Substitutions in a minibinder against a Bacteroidota cyclic nucleotide-binding domain-containing protein

The binder covered a largely helical surface of its target, a cyclic nucleotide-binding domain-containing protein from Bacteroidota. This surface combined exposed tryptophans and aliphatic side chains with histidines, lysines and acidic residues. The binder, 66 residues long, met it with three helices and a long, proline-rich loop between the first two.

Target sequence: MIDNIQYDLLIGQLDWYGYVSPGLRKVLRPLLKLVEYQSTQIIKNAGEAEKYIWFILDGYIRFVRPARGEYPARTVRFSFPGAITSEGNPFGQYQNRSDIEVLKGSLLVQVEIAAILKLSARFMELKKIADGIEDNTHTWGLIEYHCRKAKGKKAFYEEYRSDHPDLFKAYPHEQILDYLLIYDNSYL

Starting binder sequence: MSEKEEFVEFMQALKNGKFLPKPPHGPTNYDVSDEEIEKIYQSMKEYDPPILERIIKIADRHIKRD

Folding the sequences together gives this model.
Amino acid sequence: MIDNIQYDLLIGQLDWYGYVSPGLRKVLRPLLKLVEYQSTQIIKNAGEAEKYIWFILDGYIRFVRPARGEYPARTVRFSFPGAITSEGNPFGQYQNRSDIEVLKGSLLVQVEIAAILKLSARFMELKKIADGIEDNTHTWGLIEYHCRKAKGKKAFYEEYRSDHPDLFKAYPHEQILDYLLIYDNSYL
Amino acid sequence: MSEKEEFVEFMQALKNGKFLPKPPHGPTNYDVSDEEIEKIYQSMKEYDPPILERIIKIADRHIKRD
Repeated sequence: MIDNIQYDLLIGQLDWYGYVSPGLRKVLRPLLKLVEYQSTQIIKNAGEAEKYIWFILDGYIRFVRPARGEYPARTVRFSFPGAITSEGNPFGQYQNRSDIEVLKGSLLVQVEIAAILKLSARFMELKKIADGIEDNTHTWGLIEYHCRKAKGKKAFYEEYRSDHPDLFKAYPHEQILDYLLIYDNSYL
Repeated sequence: MSEKEEFVEFMQALKNGKFLPKPPHGPTNYDVSDEEIEKIYQSMKEYDPPILERIIKIADRHIKRD
């Protein structure tokens, strides 16, 4: 069962995106499920509709686009502790293009998308928050892309490694290089 | 304040960790030079102009100003 500290962390992250009413604070908590993952595993397959939204208390999520024709599978995103993670917006359009992989030992808060949609009739701030999460995810992705272009691969890699040392301990180096679009063996 | 000045303020805030509250994920401490900030701005202006409006909204909400 999610404790008060864990719940306050989640609410704090929602507040970044929009106002969370006292009423919503009361009714949201019972819908949350604490899940610890005992193995690295796919928790949503590409092509499947999303059923859940996840908040990462500890651990990591990796998004993988499956191989497509002659193109190999590709790591397209990592989600870190503090992230509210889904591929789409409950109130918007989904593409469902990625496998969502959770790393062994991760502790997540899980909520059903259906429950969020049902609550949205009473708590209109949920749509604003969800739209904010989607917009923020897109914006940070583009910022990162343009930063990498401006700095070049080597300088960006060095900074990324410095900023995320625990990520580099957690994943095979090749998966991180794939995310960074680095396919040069000299980056060992 | 001009669009470019607001972008520079945003990138300085991101570099120096001045958002309140801190962003939930993503880039937090990109160490970009002034020259790199200029290159990023020009790249966004040319290839992704709508992102600049989004960045300004984030800055207005989450960067404290005197």

All structures and changes in binding described here were computed, not measured. Each mutant was made from, and compared with, the best design up to that point, called the parent sequence. Substitutions always refer to the binder.

Mutant 1 combined P24->I and D48->N. P24, in the long loop, had rested against target Q13, W16 and Y17, while D48, just after helix 2, had touched target L142 and hydrogen-bonded to H146. The mutant had lower predicted affinity than the parent sequence. I24 reached target Q13 and G82 but neither aromatic ring, and N48 made no consistent contact. Losing the proline's ring stacking or the aspartate's charged hydrogen bond could each have been responsible.

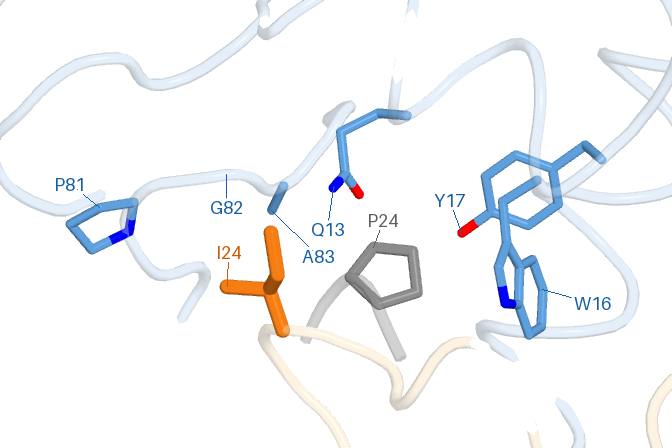
P24->I near target Q13, W16, Y17 and G82, with the old side chain in gray, the new one in orange and target residues in blue. Only one of the repeated predictions is pictured each time, with dashes for its possible hydrogen bonds; the text goes by what most predictions agree on, which may be fewer bonds.

Mutant 2 carried E36->K in helix 2, where the glutamate had formed a salt bridge with target K151. According to the prediction, the substitution made the binder worse at holding the target. The complex could not be modelled reliably, so the new contacts were unknown. The likely cause was the replacement of an attractive ion pair by two neighbouring positive charges.

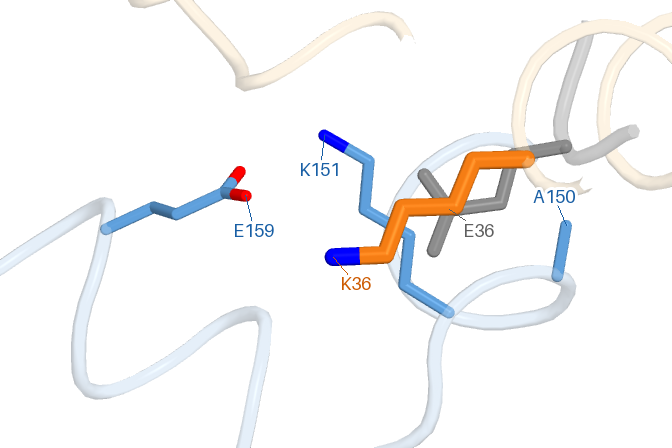
E36->K with target A150, K151 and E159.

Mutant 3 paired F10->M with R61->D. F10, in helix 1, had lain against target W140 and I143, and R61, in helix 3, had hydrogen-bonded to the backbone of target D15 and W16. Together the substitutions greatly reduced predicted affinity, and the binder's position became uncertain. Methionine lacks a flat aromatic face, and aspartate cannot donate hydrogen bonds to backbone carbonyls, so either change may have contributed.

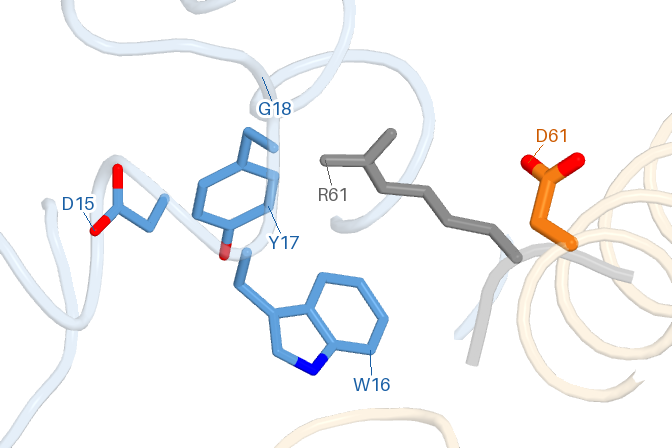
R61->D near target D15, W16 and Y17, with the mutant laid onto the parent's pose.

Mutant 4 introduced R54->L and R61->F in helix 3. R54 had touched target D135 and hydrogen-bonded to H138, while R61 had bonded to the target backbone at D15 and W16. The mutant behaved in the model as a compromised binder. L54 stayed against target D135 without the hydrogen bond, and F61 only grazed target W16, Y17 and K128. Binder K57 gained a salt bridge with target D135, but this apparently did not make up for placing hydrophobic groups opposite polar partners.

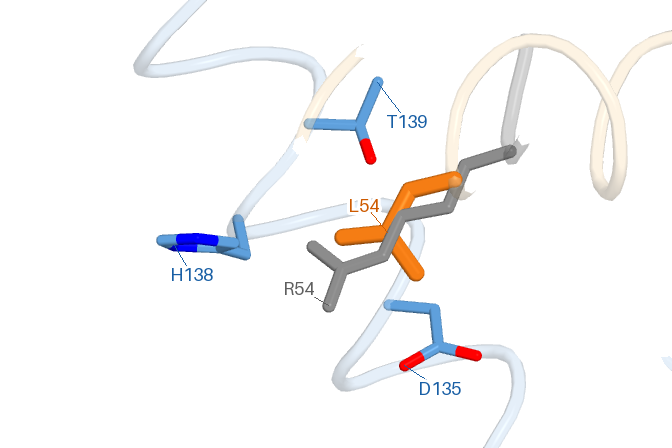
R54->L with target D135, H138 and T139.

Mutant 5 combined Y30->F in the long loop with S43->D in helix 2. Y30 had sat against target E144, C147 and F156 and hydrogen-bonded to E144, and S43 had hydrogen-bonded to target H146. Predicted affinity was similar to that of the parent sequence, which was retained. F30 lost the hydrogen bond but kept the packing and reached target E159. D43 kept the bond to target H146 and added a salt bridge with K149. Either both changes mattered little or their effects cancelled.

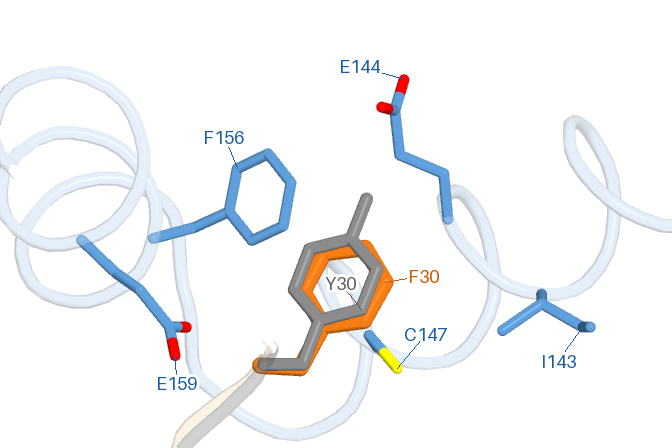
Y30->F with target I143, E144, C147, F156 and E159.

Mutant 6 carried E36->P and I51->T. E36 had paired with target K151, and I51, in helix 3, had nestled against target T139 and L142. The prediction was that these changes made the binder far worse at holding the target, and no dependable binding arrangement emerged. Proline removed the charge and may have distorted helix 2, while threonine offered less hydrophobic surface than isoleucine. The two effects could not be separated.

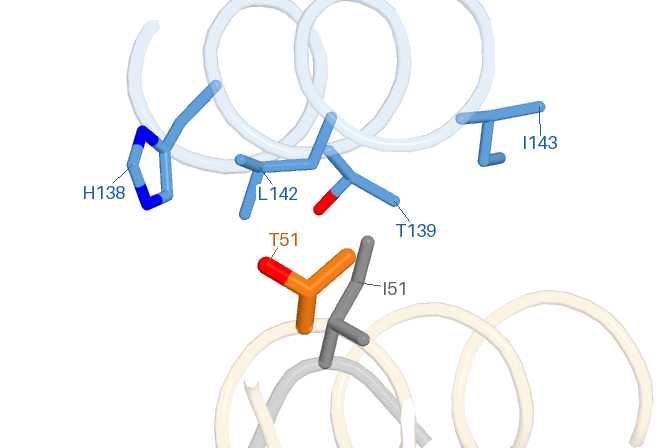
I51->T near target T139, L142 and I143, with the mutant superposed on the parent's pose.

Mutant 7 joined F10->W to H62->Q. F10 had contacted target W140 and I143, and H62, in helix 3, had leaned on target W16 and hydrogen-bonded to its backbone. The substitutions sharply reduced computed affinity, and the binder could not be placed with confidence. Tryptophan may have been too bulky for the space at position 10, or the histidine ring may have been needed against target W16.

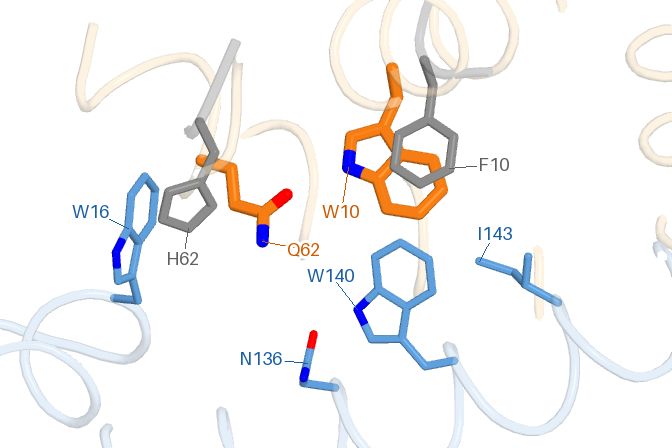
F10->W and H62->Q with target W16, N136, W140 and I143.

Mutant 8 carried R54->Y and I55->V in helix 3. R54 had engaged target D135 and H138, and I55 had rested on target I143. The mutant was modelled as a poorer binder than the parent sequence. Y54 lay against target H138 without a hydrogen bond, and the shorter V55 hardly reached I143. Binder I51 also lost target T139, and binder H62 lost its bond to the target W16 backbone, suggesting that helix 3 sat less snugly overall.

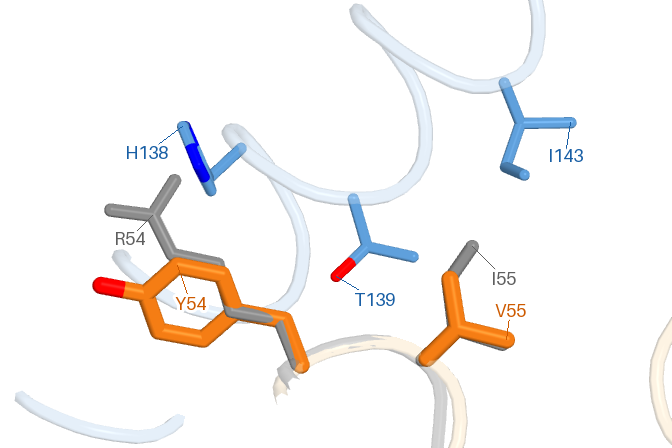
R54->Y and I55->V near target H138, T139 and I143, with the parent laid onto the mutant's pose.

Mutant 9 combined P23->L with Y47->E. P23, in the long loop, had touched target W16 and W140, whereas Y47, in helix 2, had only brushed target H146 and K149. Predicted affinity was higher, and this mutant became the parent sequence. L23 kept the contact with target W16. E47 lay against target H146, hydrogen-bonded to Y145 and formed a salt bridge with K149. An acid plausibly suited this lysine-bearing patch better than a loosely placed ring, although neither substitution was tested alone.

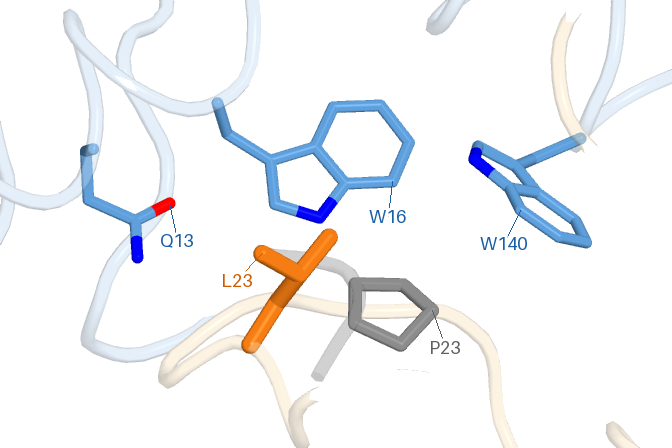
P23->L with target Q13, W16 and W140.

Mutant 10 introduced P27->T and T28->F in the long loop. In the new parent, P27 had no persistent target contact, and T28 hydrogen-bonded to target H164. The pair enhanced predicted affinity, and both substitutions were carried forward. T27 settled against target W140, and F28 replaced the hydrogen bond with ring contact to H164. Elsewhere, binder R54 regained its bond to target H138, and binder R61 lost its bond to the target W16 backbone. Fuller packing of the loop against aromatic side chains was a likely reason, with neither change individually credited.

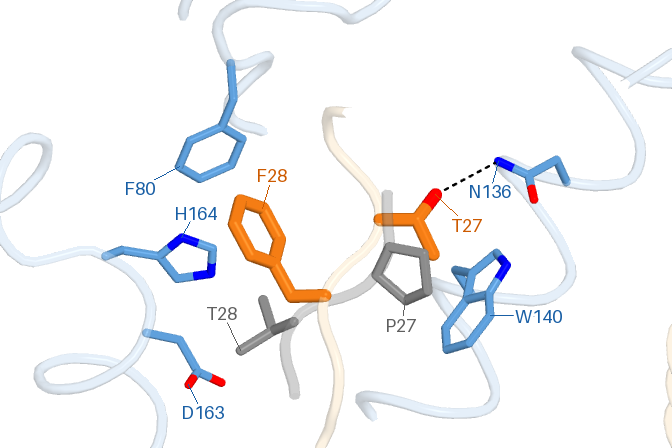
P27->T and T28->F with target F80, W140 and H164.

Mutant 11 paired G26->N with S43->T. G26, in the long loop, had skimmed target F80 and P81, and S43 now touched target H146 and hydrogen-bonded to both H146 and K149. The mutant behaved in the prediction as a severely compromised binder. N26 made only marginal contact with target F80 and A83, and T43 kept just the bond to H146. These small differences did not explain so large a loss. The loop may have needed glycine's backbone freedom, or the branched threonine may have fitted helix 2 poorly.

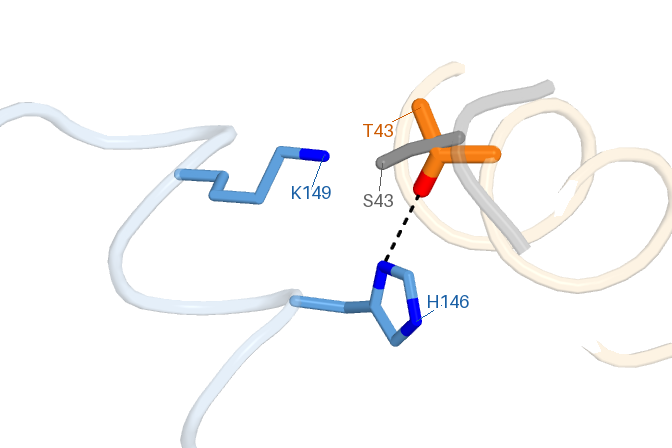
S43->T with target H146 and K149.

Mutant 12 applied E36->K to the current parent, in which E36 lay against target K151 and formed a salt bridge with it. Predicted affinity was much lower. K36 scarcely met target K151, and binder S43 lost its hydrogen bond to target K149. As in mutant 2, the substitution was made alone, which supported the inference that charge complementarity mattered at this position.

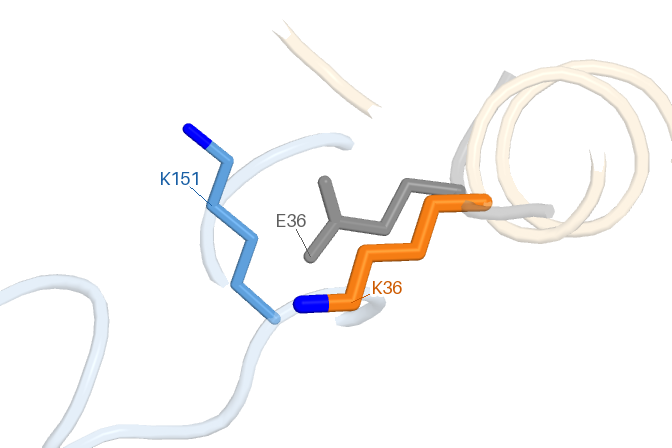
E36->K with target K151.

Mutant 13 carried L23->V, at a position that by then contacted both target W16 and W140. According to the prediction, the binder became no better or worse at holding the target, and leucine was kept. V23 touched both tryptophans. Nearby, binder H25 shifted from target G82 to W140, and binder R61 recovered its bond to the target W16 backbone. Either aliphatic side chain appeared sufficient here.

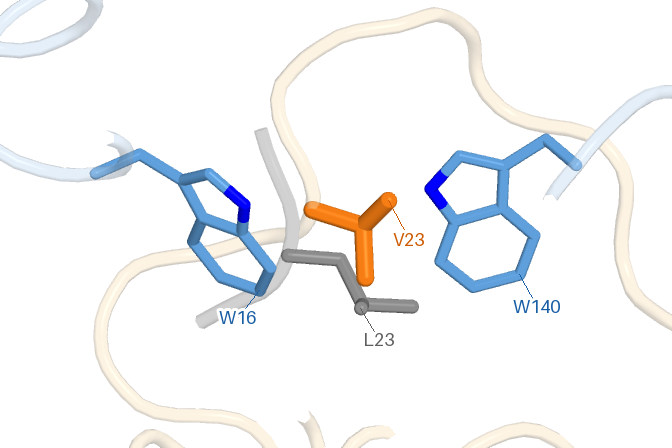
L23->V with target W16 and W140.

Mutant 14 carried Y30->F alone. Y30 had contacted target W140, I143, E144, C147 and F156 and hydrogen-bonded to E144. The substitution was about neutral with respect to predicted affinity and was not adopted. F30 stayed against target E144, C147 and F156 and exchanged W140 and I143 for E159 and Y160, while binder L23 lost target W16. Together with mutant 5, this suggested that the hydroxyl group added little as long as a ring filled the site.

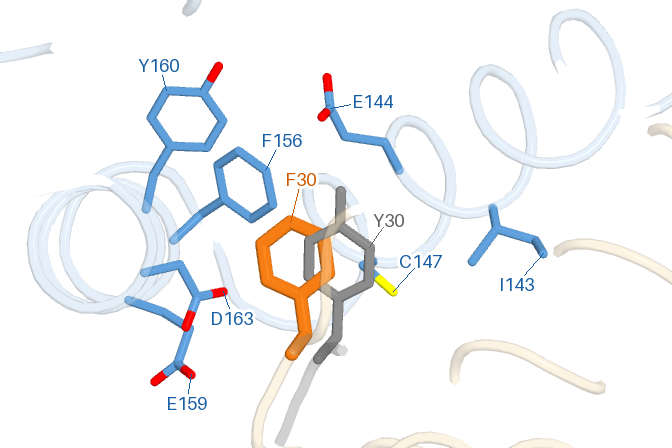
Y30->F with target I143, E144, C147, F156, E159 and Y160.

Mutant 15 introduced H25->G in the long loop, where the histidine had rested against target P81 and G82. The mutant behaved in the model as an improved binder and became the parent sequence. The backbone of G25 hydrogen-bonded to target Q13. Binder P24 regained target Y17, and the backbone of binder F28 bonded to target W140, although binder S43 lost its bond to target K149. Removing the side chain probably let the loop settle where its main chain could bond to the target.

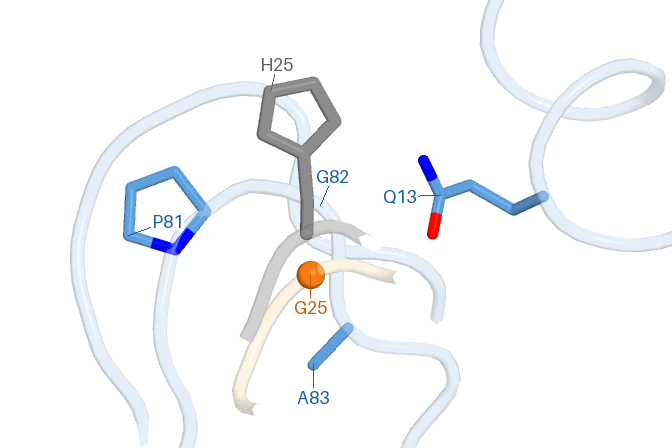
H25->G with target Q13, P81, G82 and A83.

The best design overall was mutant 15, which carried P23->L, H25->G, P27->T, T28->F and Y47->E. Its predicted binding was far better than that of the starting design, and its interface was modelled with confidence.

Final binder sequence: MSEKEEFVEFMQALKNGKFLPKLPGGTFNYDVSDEEIEKIYQSMKEEDPPILERIIKIADRHIKRD

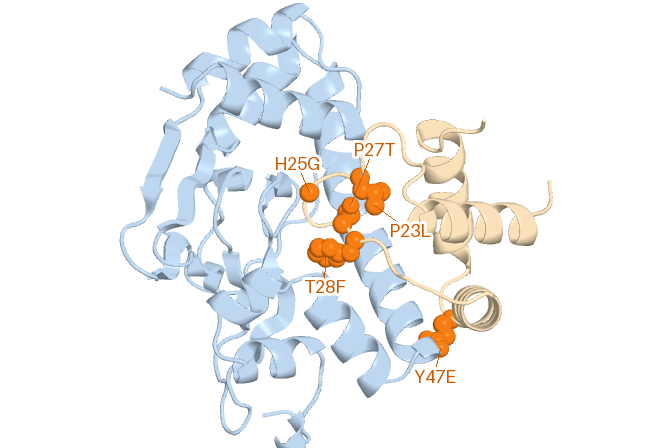
The final complex, with the target in pale blue, the binder in pale orange and side chains that differ from the start as orange spheres.

The predictions favored a binder that covered target W16 and W140 with nonpolar side chains, supplied by F10, L14, F19, P21, P24 and leucine or valine at position 23. They favored a close-fitting loop with glycine at 25, threonine at 27 and phenylalanine at 28, the last against target F80 and H164. Either tyrosine or phenylalanine served at position 30, against target C147 and F156. Binder I40, M44, I51 and I55 covered the target helix from T139 to A150.

At the polar positions, the predictions favored acids facing the target's lysines, most clearly E36 opposite K151 and probably E47 opposite K149. The best design also kept binder S43 and D48 bonded to target H146, R54 to D135 and H138, and H62 to the W16 backbone. The clearest thing to avoid was a positive charge at position 36. Replacing F10, P24, G26, D48, R54, R61 or H62, shortening I51 or I55, and placing proline at 36 or threonine at 43 also accompanied weaker predicted binding, but only in double mutants, so each is a caution rather than an individually established rule.